# Side-chain swaps in a minibinder against an archaeal Lrp/AsnC regulator

The target, an archaeal Lrp/AsnC family transcriptional regulator: MRLMDTIDLDIMKAIETVSPKRSISPVKVNEVLKLDEVELGDRLLKLRKSGHVDILINDYPSSLTLPNAISKVFVTELGRKTLKEKG

The starting binder, a helical minibinder of 92 residues: SLSIDELIALINEIIPILEKEAAILEKMNAAGDRDKAIRSSIDNSLDDIDKQMDAIEAEAKKHKDIAARLRFEKSFSKLEDHFNKVAVLLKQ

Here is the predicted structure of the unmutated complex.
């Protein structure tokens, strides 16, 4: 039984669609997703913990960072495998 | 040792290259043209630009002036948009 829901899958799908070759600001990904930024940040931390995404944290405020300071995201090989199996 | 403004100038030199590559791919994709040589050439260009982007970003992080770094971030974000557009078009 998986803990990942359809919203988590949509997040990974959006990251891969927008930026298949480089990490990218989750604020830019959210232009497609239109999720609450606090919720997106919480879900990205969960996805990082499960190994489905990599994240970077900024140490200064910016219009390209989430409220929890996540500044870059990228789907891992595990995340891509999960998308292929469930997408 | 490059200043933030010099790094932004490098970014502005790369963007037109990506714009041209995107235009080529847009026309090819619309025509159903799968020419492997042209696509491979653009893929190699993206690999080279990816390395330049990493180097530019690493150099910018050596600067301590936050206002300058925010100016850089805005310019670099625009470069990322152009890069990602080409990468997406290549997948089509």

The site centred on a target loop running from S19 to I24. Binder helix 2 met the loop's K21 and R22 with mostly acidic side chains. Helix 3 stretched from the target's Y60, S62 and L64, past its K28 and K72, to its S19 and P20.

Every structure and outcome here reflects how a prediction model saw the interface, and none was measured in a laboratory. Each mutant was made from, and compared with, the working design, meaning the best one up to that point.

## V88I

Binder V88, near the end of helix 3, rested against target P20. The swap to isoleucine came out ahead in the prediction and was carried forward. I88 grazed target T17, V18 and P20, while binder E80 picked up contact with target I24. The extra carbon may have extended the nonpolar surface without crowding the loop.

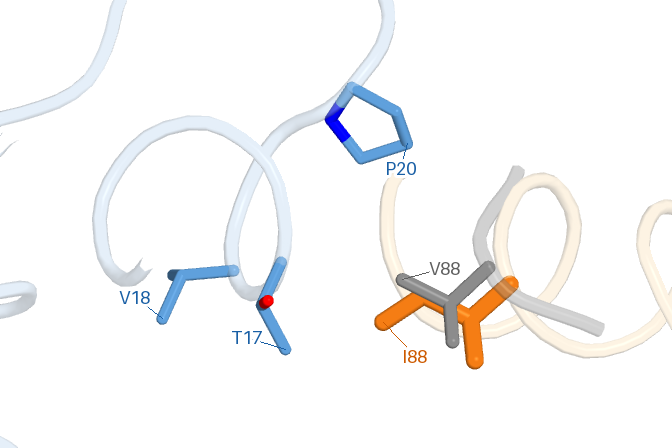
V88I, with the old side chain in gray, the new one in orange, and target T17, V18 and P20 in blue. The close-ups each come from a single predicted structure, whose polar contacts are dashed; the description keeps to bonds found in a majority of the models.

## N84Y

Binder N84 lay against target S19 and hydrogen-bonded to it. With tyrosine there, the mutant was predicted to bind worse. Y84 touched target S19 and I24 and bonded to the backbone of S23, but the S19 hydrogen bond was gone. The ring's new contacts apparently did not make up for that loss.

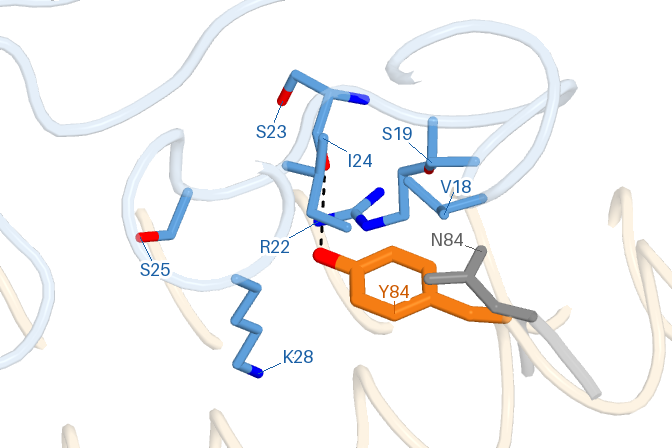
N84Y among target S19, S23, I24 and their neighbours.

## K20G

Binder K20, on helix 1, had no lasting contact with the target. Glycine was predicted to be tolerated but brought no gain, so lysine stayed. G20 made no regular contact either, and glycine's usual cost to a helix did not show.

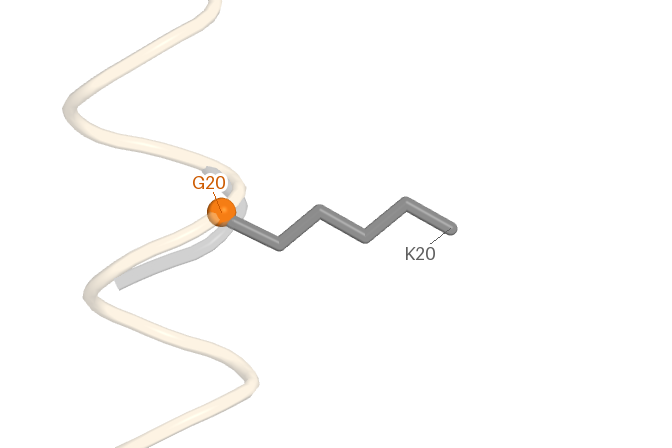
K20G, with no target residue near enough to be drawn.

## I66L

On helix 3, binder I66 leaned on target Y60. Leucine came out level in the prediction and was not adopted. It met the same ring, which suggests that either aliphatic shape could cover it.

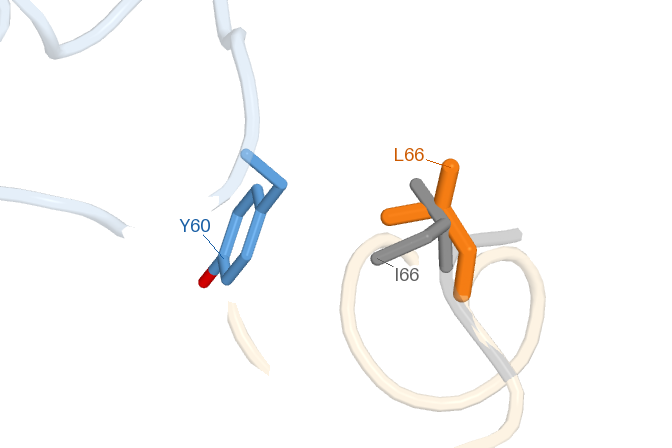
I66L beside target Y60.

## I88K

Lysine replaced binder I88, which had brushed target T17, V18 and P20. This mutant came out behind in the prediction. K88 kept only a glancing contact with T17, although binder N84 gained a hydrogen bond to the backbone of target V18. A flexible, charged side chain was probably a poor partner for the proline ring.

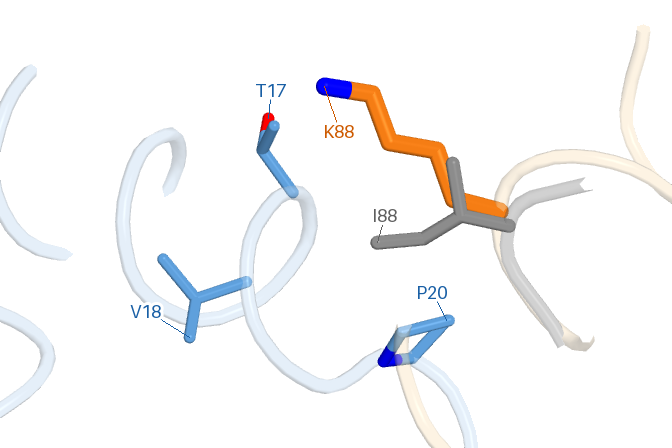
I88K near target T17, V18 and P20.

## E73Q, S77W and E80Y

These swaps all fell on binder helix 3. E73 had hydrogen-bonded to target S62 and touched L64, S77 had hydrogen-bonded to target K28, and E80 had formed salt bridges with target K28 and K72 while touching I24. The combination was predicted to be severely damaging. The binder could no longer be placed reliably, so no new contacts could be read. Removing acids and adding bulk beside the target's lysines may have been responsible, but no single swap could be blamed.

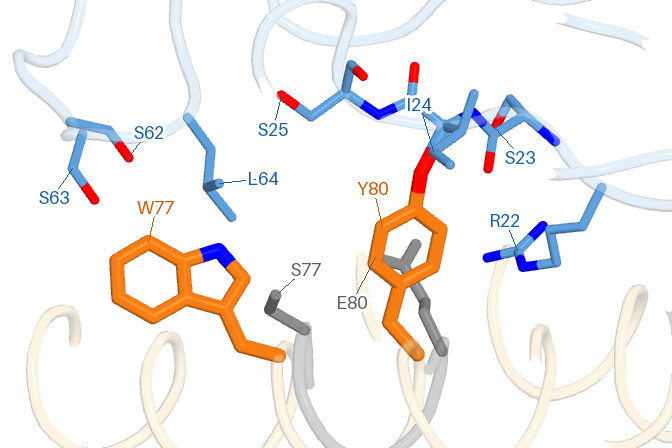
E80Y and S77W, with target R22 to S25 and S62 to L64.

## E73Q, F83V and K91E

Binder E73 had engaged target S62 and L64, binder F83 had covered target K21 and R22, and binder K91 had lain against target P20. With all three swapped, the mutant was predicted to bind far worse. Its position on the target was uncertain. Losing the aromatic ring over the long basic side chains was one plausible cause, though the swaps' effects could not be separated.

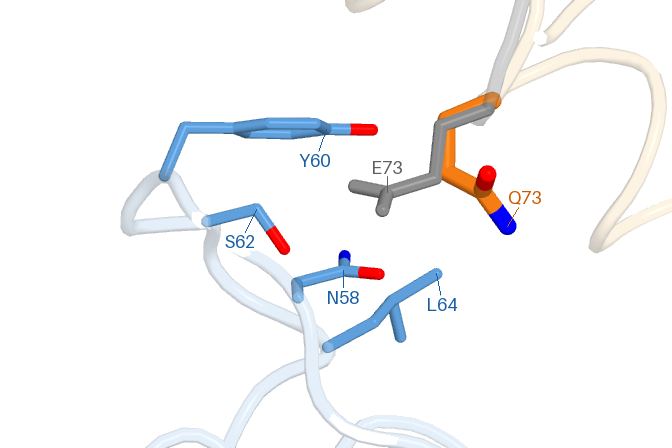
E73Q laid onto the earlier design's pose, near target N58, Y60, S62 and L64.

## A87S

Binder A87 sat against target K21. Serine came out neither ahead nor behind in the prediction, and alanine remained. S87 touched target P20 as well as K21, but its hydroxyl found no hydrogen bond on the target, perhaps explaining why nothing was gained.

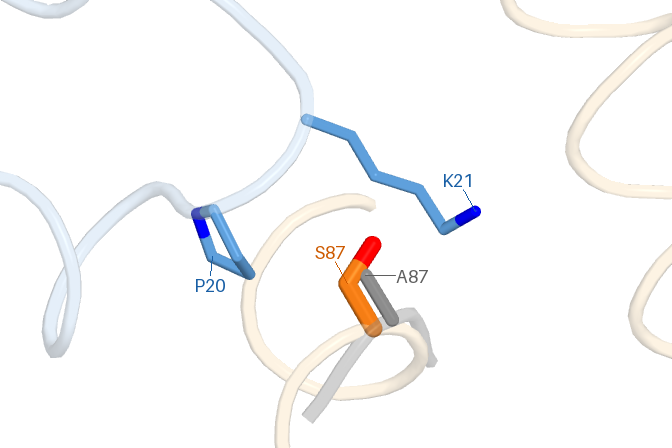
A87S next to target P20 and K21.

## M53Q

On helix 2, binder M53 lay along target R22. The glutamine mutant came out far behind in the prediction. Q53 still touched R22, and binder E80 lost contact with target I24, which hardly explained so large a drop. Methionine's nonpolar surface may have suited the arginine's aliphatic stem better than an amide, which is costly to remove from water.

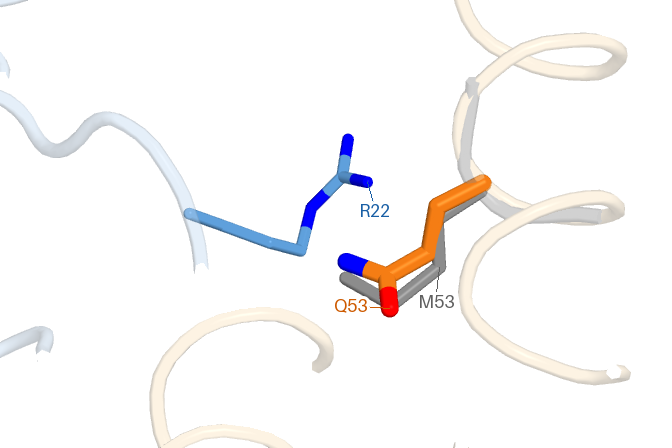
M53Q alongside target R22.

## E80T

Binder E80 paired with target K28 and K72 and touched I24. Threonine in its place was predicted to be damaging. T80 only grazed target S23, the salt bridges disappeared, and binder S77 lost its backbone hydrogen bond to K28. A short, neutral side chain presumably could neither reach the lysines nor offset their charge.

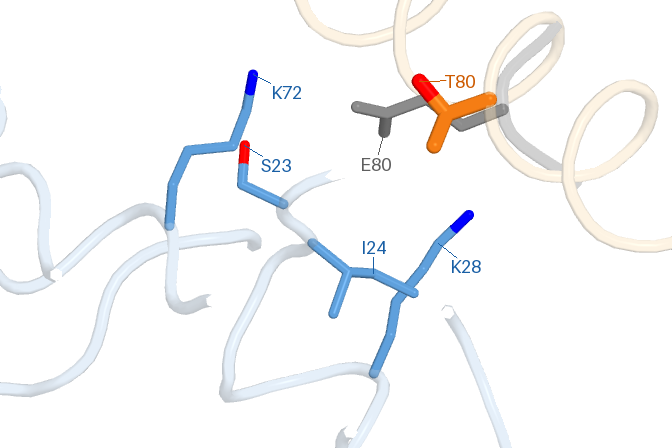
E80T with target S23, I24, K28 and K72.

## N29H, N84D and K91A

Binder N29, on helix 1, had no regular target partner, whereas N84 bonded to target S19 and K91 touched target P20. Together the swaps were predicted to be advantageous, and all three joined V88I in the working design. D84 kept the S19 hydrogen bond, neither H29 nor A91 held a contact, and binder I88 settled onto P20. Adding an acid and removing a lysine may have suited this basic site, but no swap was tested alone.

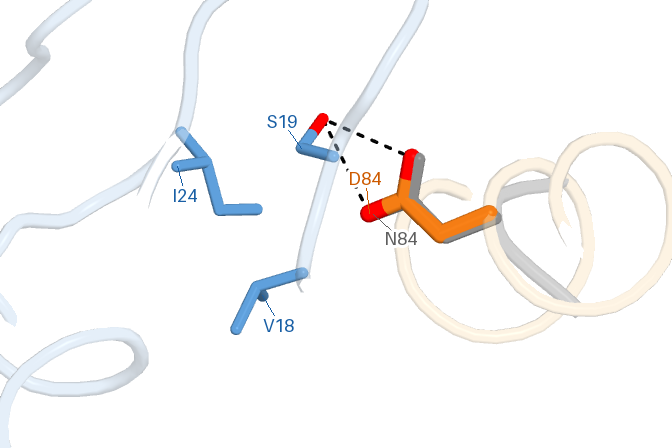
N84D with target V18, S19 and I24.

## E80D

In the new working design, binder E80 still bridged target K28 and K72. The aspartate mutant was predicted to bind far worse, and no dependable arrangement of the complex emerged. The charge was unchanged and the side chain a carbon shorter, so reach probably mattered. Why the drop exceeded that seen earlier with threonine was unclear.

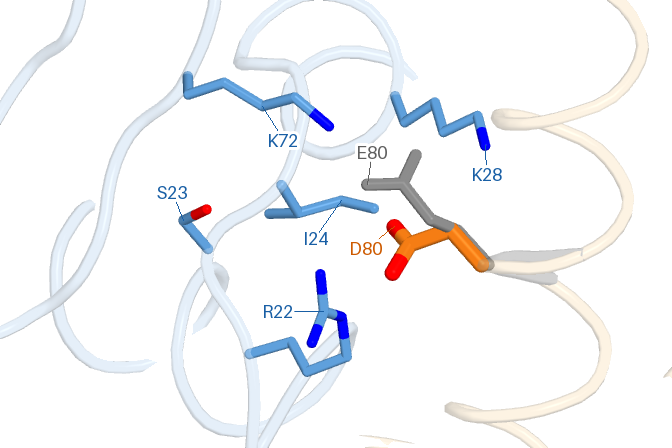
E80D superimposed on the earlier design's pose, with target R22 to I24, K28 and K72.

## A87V

Valine replaced binder A87, whose methyl group touched target K21. The swap was predicted to be tolerated, without benefit, and was left out. V87 met target P20 and K21. Binder D47 took over from D43 in pairing with K21, while binder L46 and I88 lost their packing, so gains and losses may have cancelled.

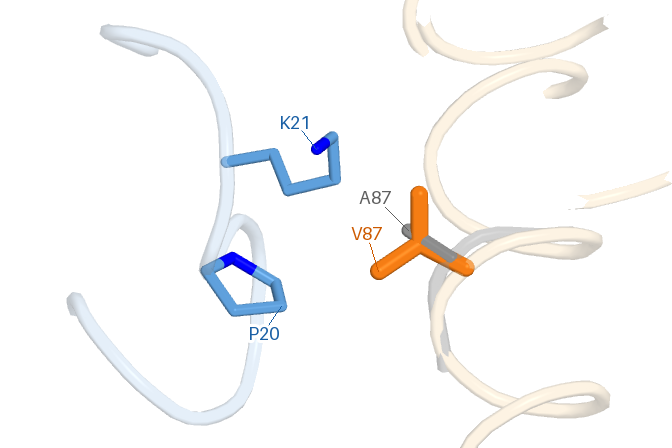
A87V beside target P20 and K21.

## I66V, F76I and E80H

Binder I66 had rested on target Y60, F76 had skimmed target R22 and K72, and E80 had paired with target K28 and K72. The triple mutant came out far behind in the prediction, with no trustworthy placement on the target. The single swaps at position 80 made the loss of glutamate a likely contributor, though the other changes could have added to it.

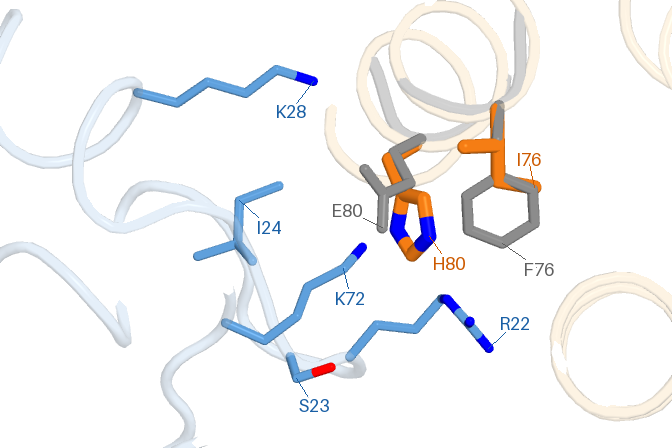
E80H and F76I laid onto the earlier design's pose, near target R22, K28 and K72.

## I88Y

Binder I88 now lay against target P20. Tyrosine there was predicted to be highly damaging and left the binding geometry unresolved. Taken with valine and lysine, this suggested a spot that suited a medium-sized aliphatic side chain and lacked room for a large ring.

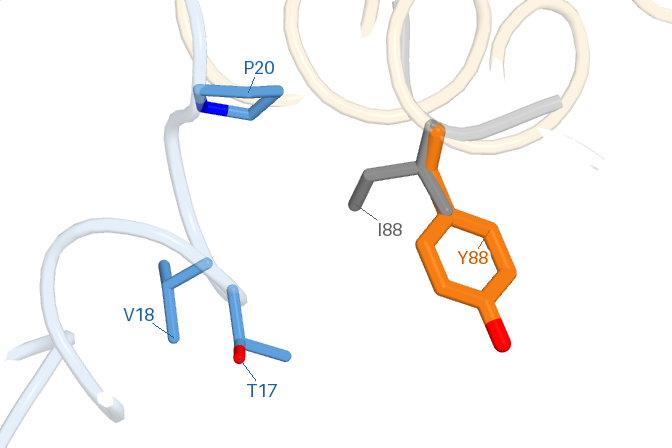
I88Y overlaid on the earlier design's pose, with target T17, V18 and P20.

## D50S

Binder D50, on helix 2, held target R22 through a salt bridge and a backbone hydrogen bond. The serine mutant was predicted to bind better and became the working design. S50 kept the backbone bond and replaced the salt bridge with a neutral hydrogen bond. With binder D54 also paired to R22, the charge at position 50 may have been dispensable, and removing it may have eased repulsion among neighbouring acids.

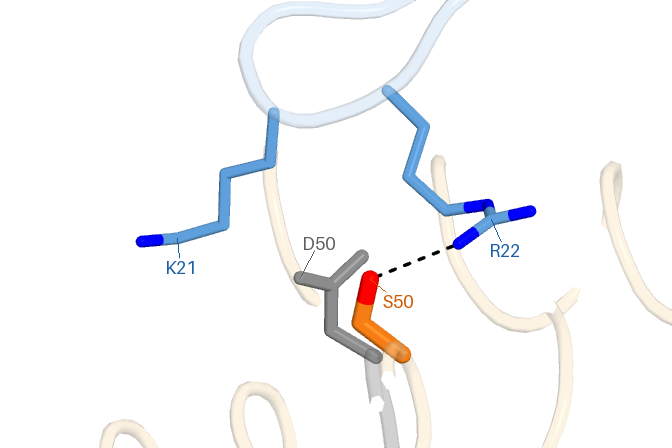
D50S near target K21 and R22.

## S77W

Binder S77 hydrogen-bonded to target K28 through both backbone and side chain. Tryptophan, this time on its own, came out far behind in the prediction. W77 pressed against target K28 and L64, but the serine's hydrogen bonds were gone, as was binder E80's salt bridge to K28. The indole probably displaced the lysine from its polar partners.

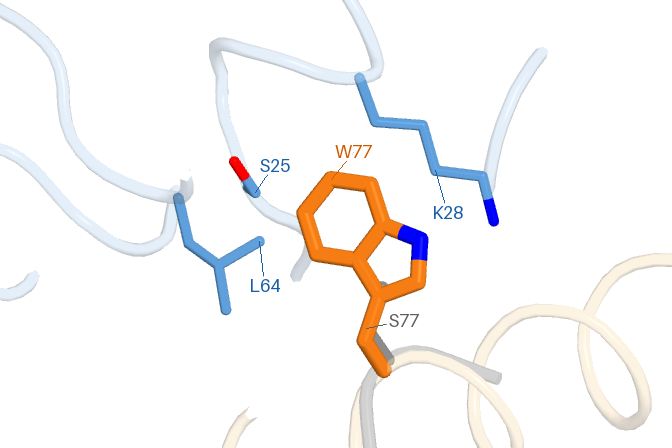
S77W with target S25, K28 and L64.

## The final design and what the target wants

The best design overall was the D50S mutant, which also carried N29H, N84D, V88I and K91A. It was predicted to bind far better than the starting binder, and its interface was modelled with confidence.

Its sequence: SLSIDELIALINEIIPILEKEAAILEKMHAAGDRDKAIRSSIDNSLDDISKQMDAIEAEAKKHKDIAARLRFEKSFSKLEDHFDKVAILLAQ

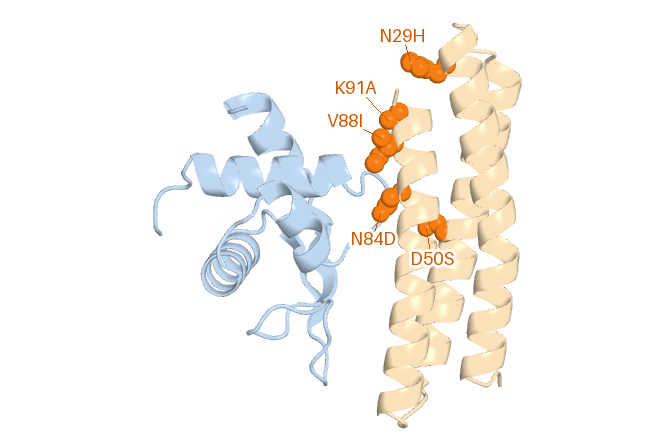
The final complex, with the target in pale blue, the binder in pale orange and the side chains that differ from the start as orange spheres.

Around target K28 and K72, the predictions favored a polar network of binder E57, S77, E80 and D81. Position 80 appeared to need glutamate's length as well as its charge, and position 77 a small hydrogen-bonding residue. Around target R22 they favored a mixture of serine at binder position 50 and nonpolar methionine at 53, alongside acidic D54 and aromatic F83. Binder D43 and L46 met target K21, and binder E73 bonded to target S62, but like D54 and F83 these were never swapped alone.

Near target S19 and P20, the predictions favored a compact hydrogen-bond acceptor at binder position 84 and isoleucine at 88. There was more latitude at 87, which accepted alanine, serine or valine, and at 66, where isoleucine or leucine served against target Y60.

The changes to avoid, by these predictions, were large aromatics at binder positions 77, 84 and 88, lysine at 88, a polar amide at 53 and a shortened side chain at 80.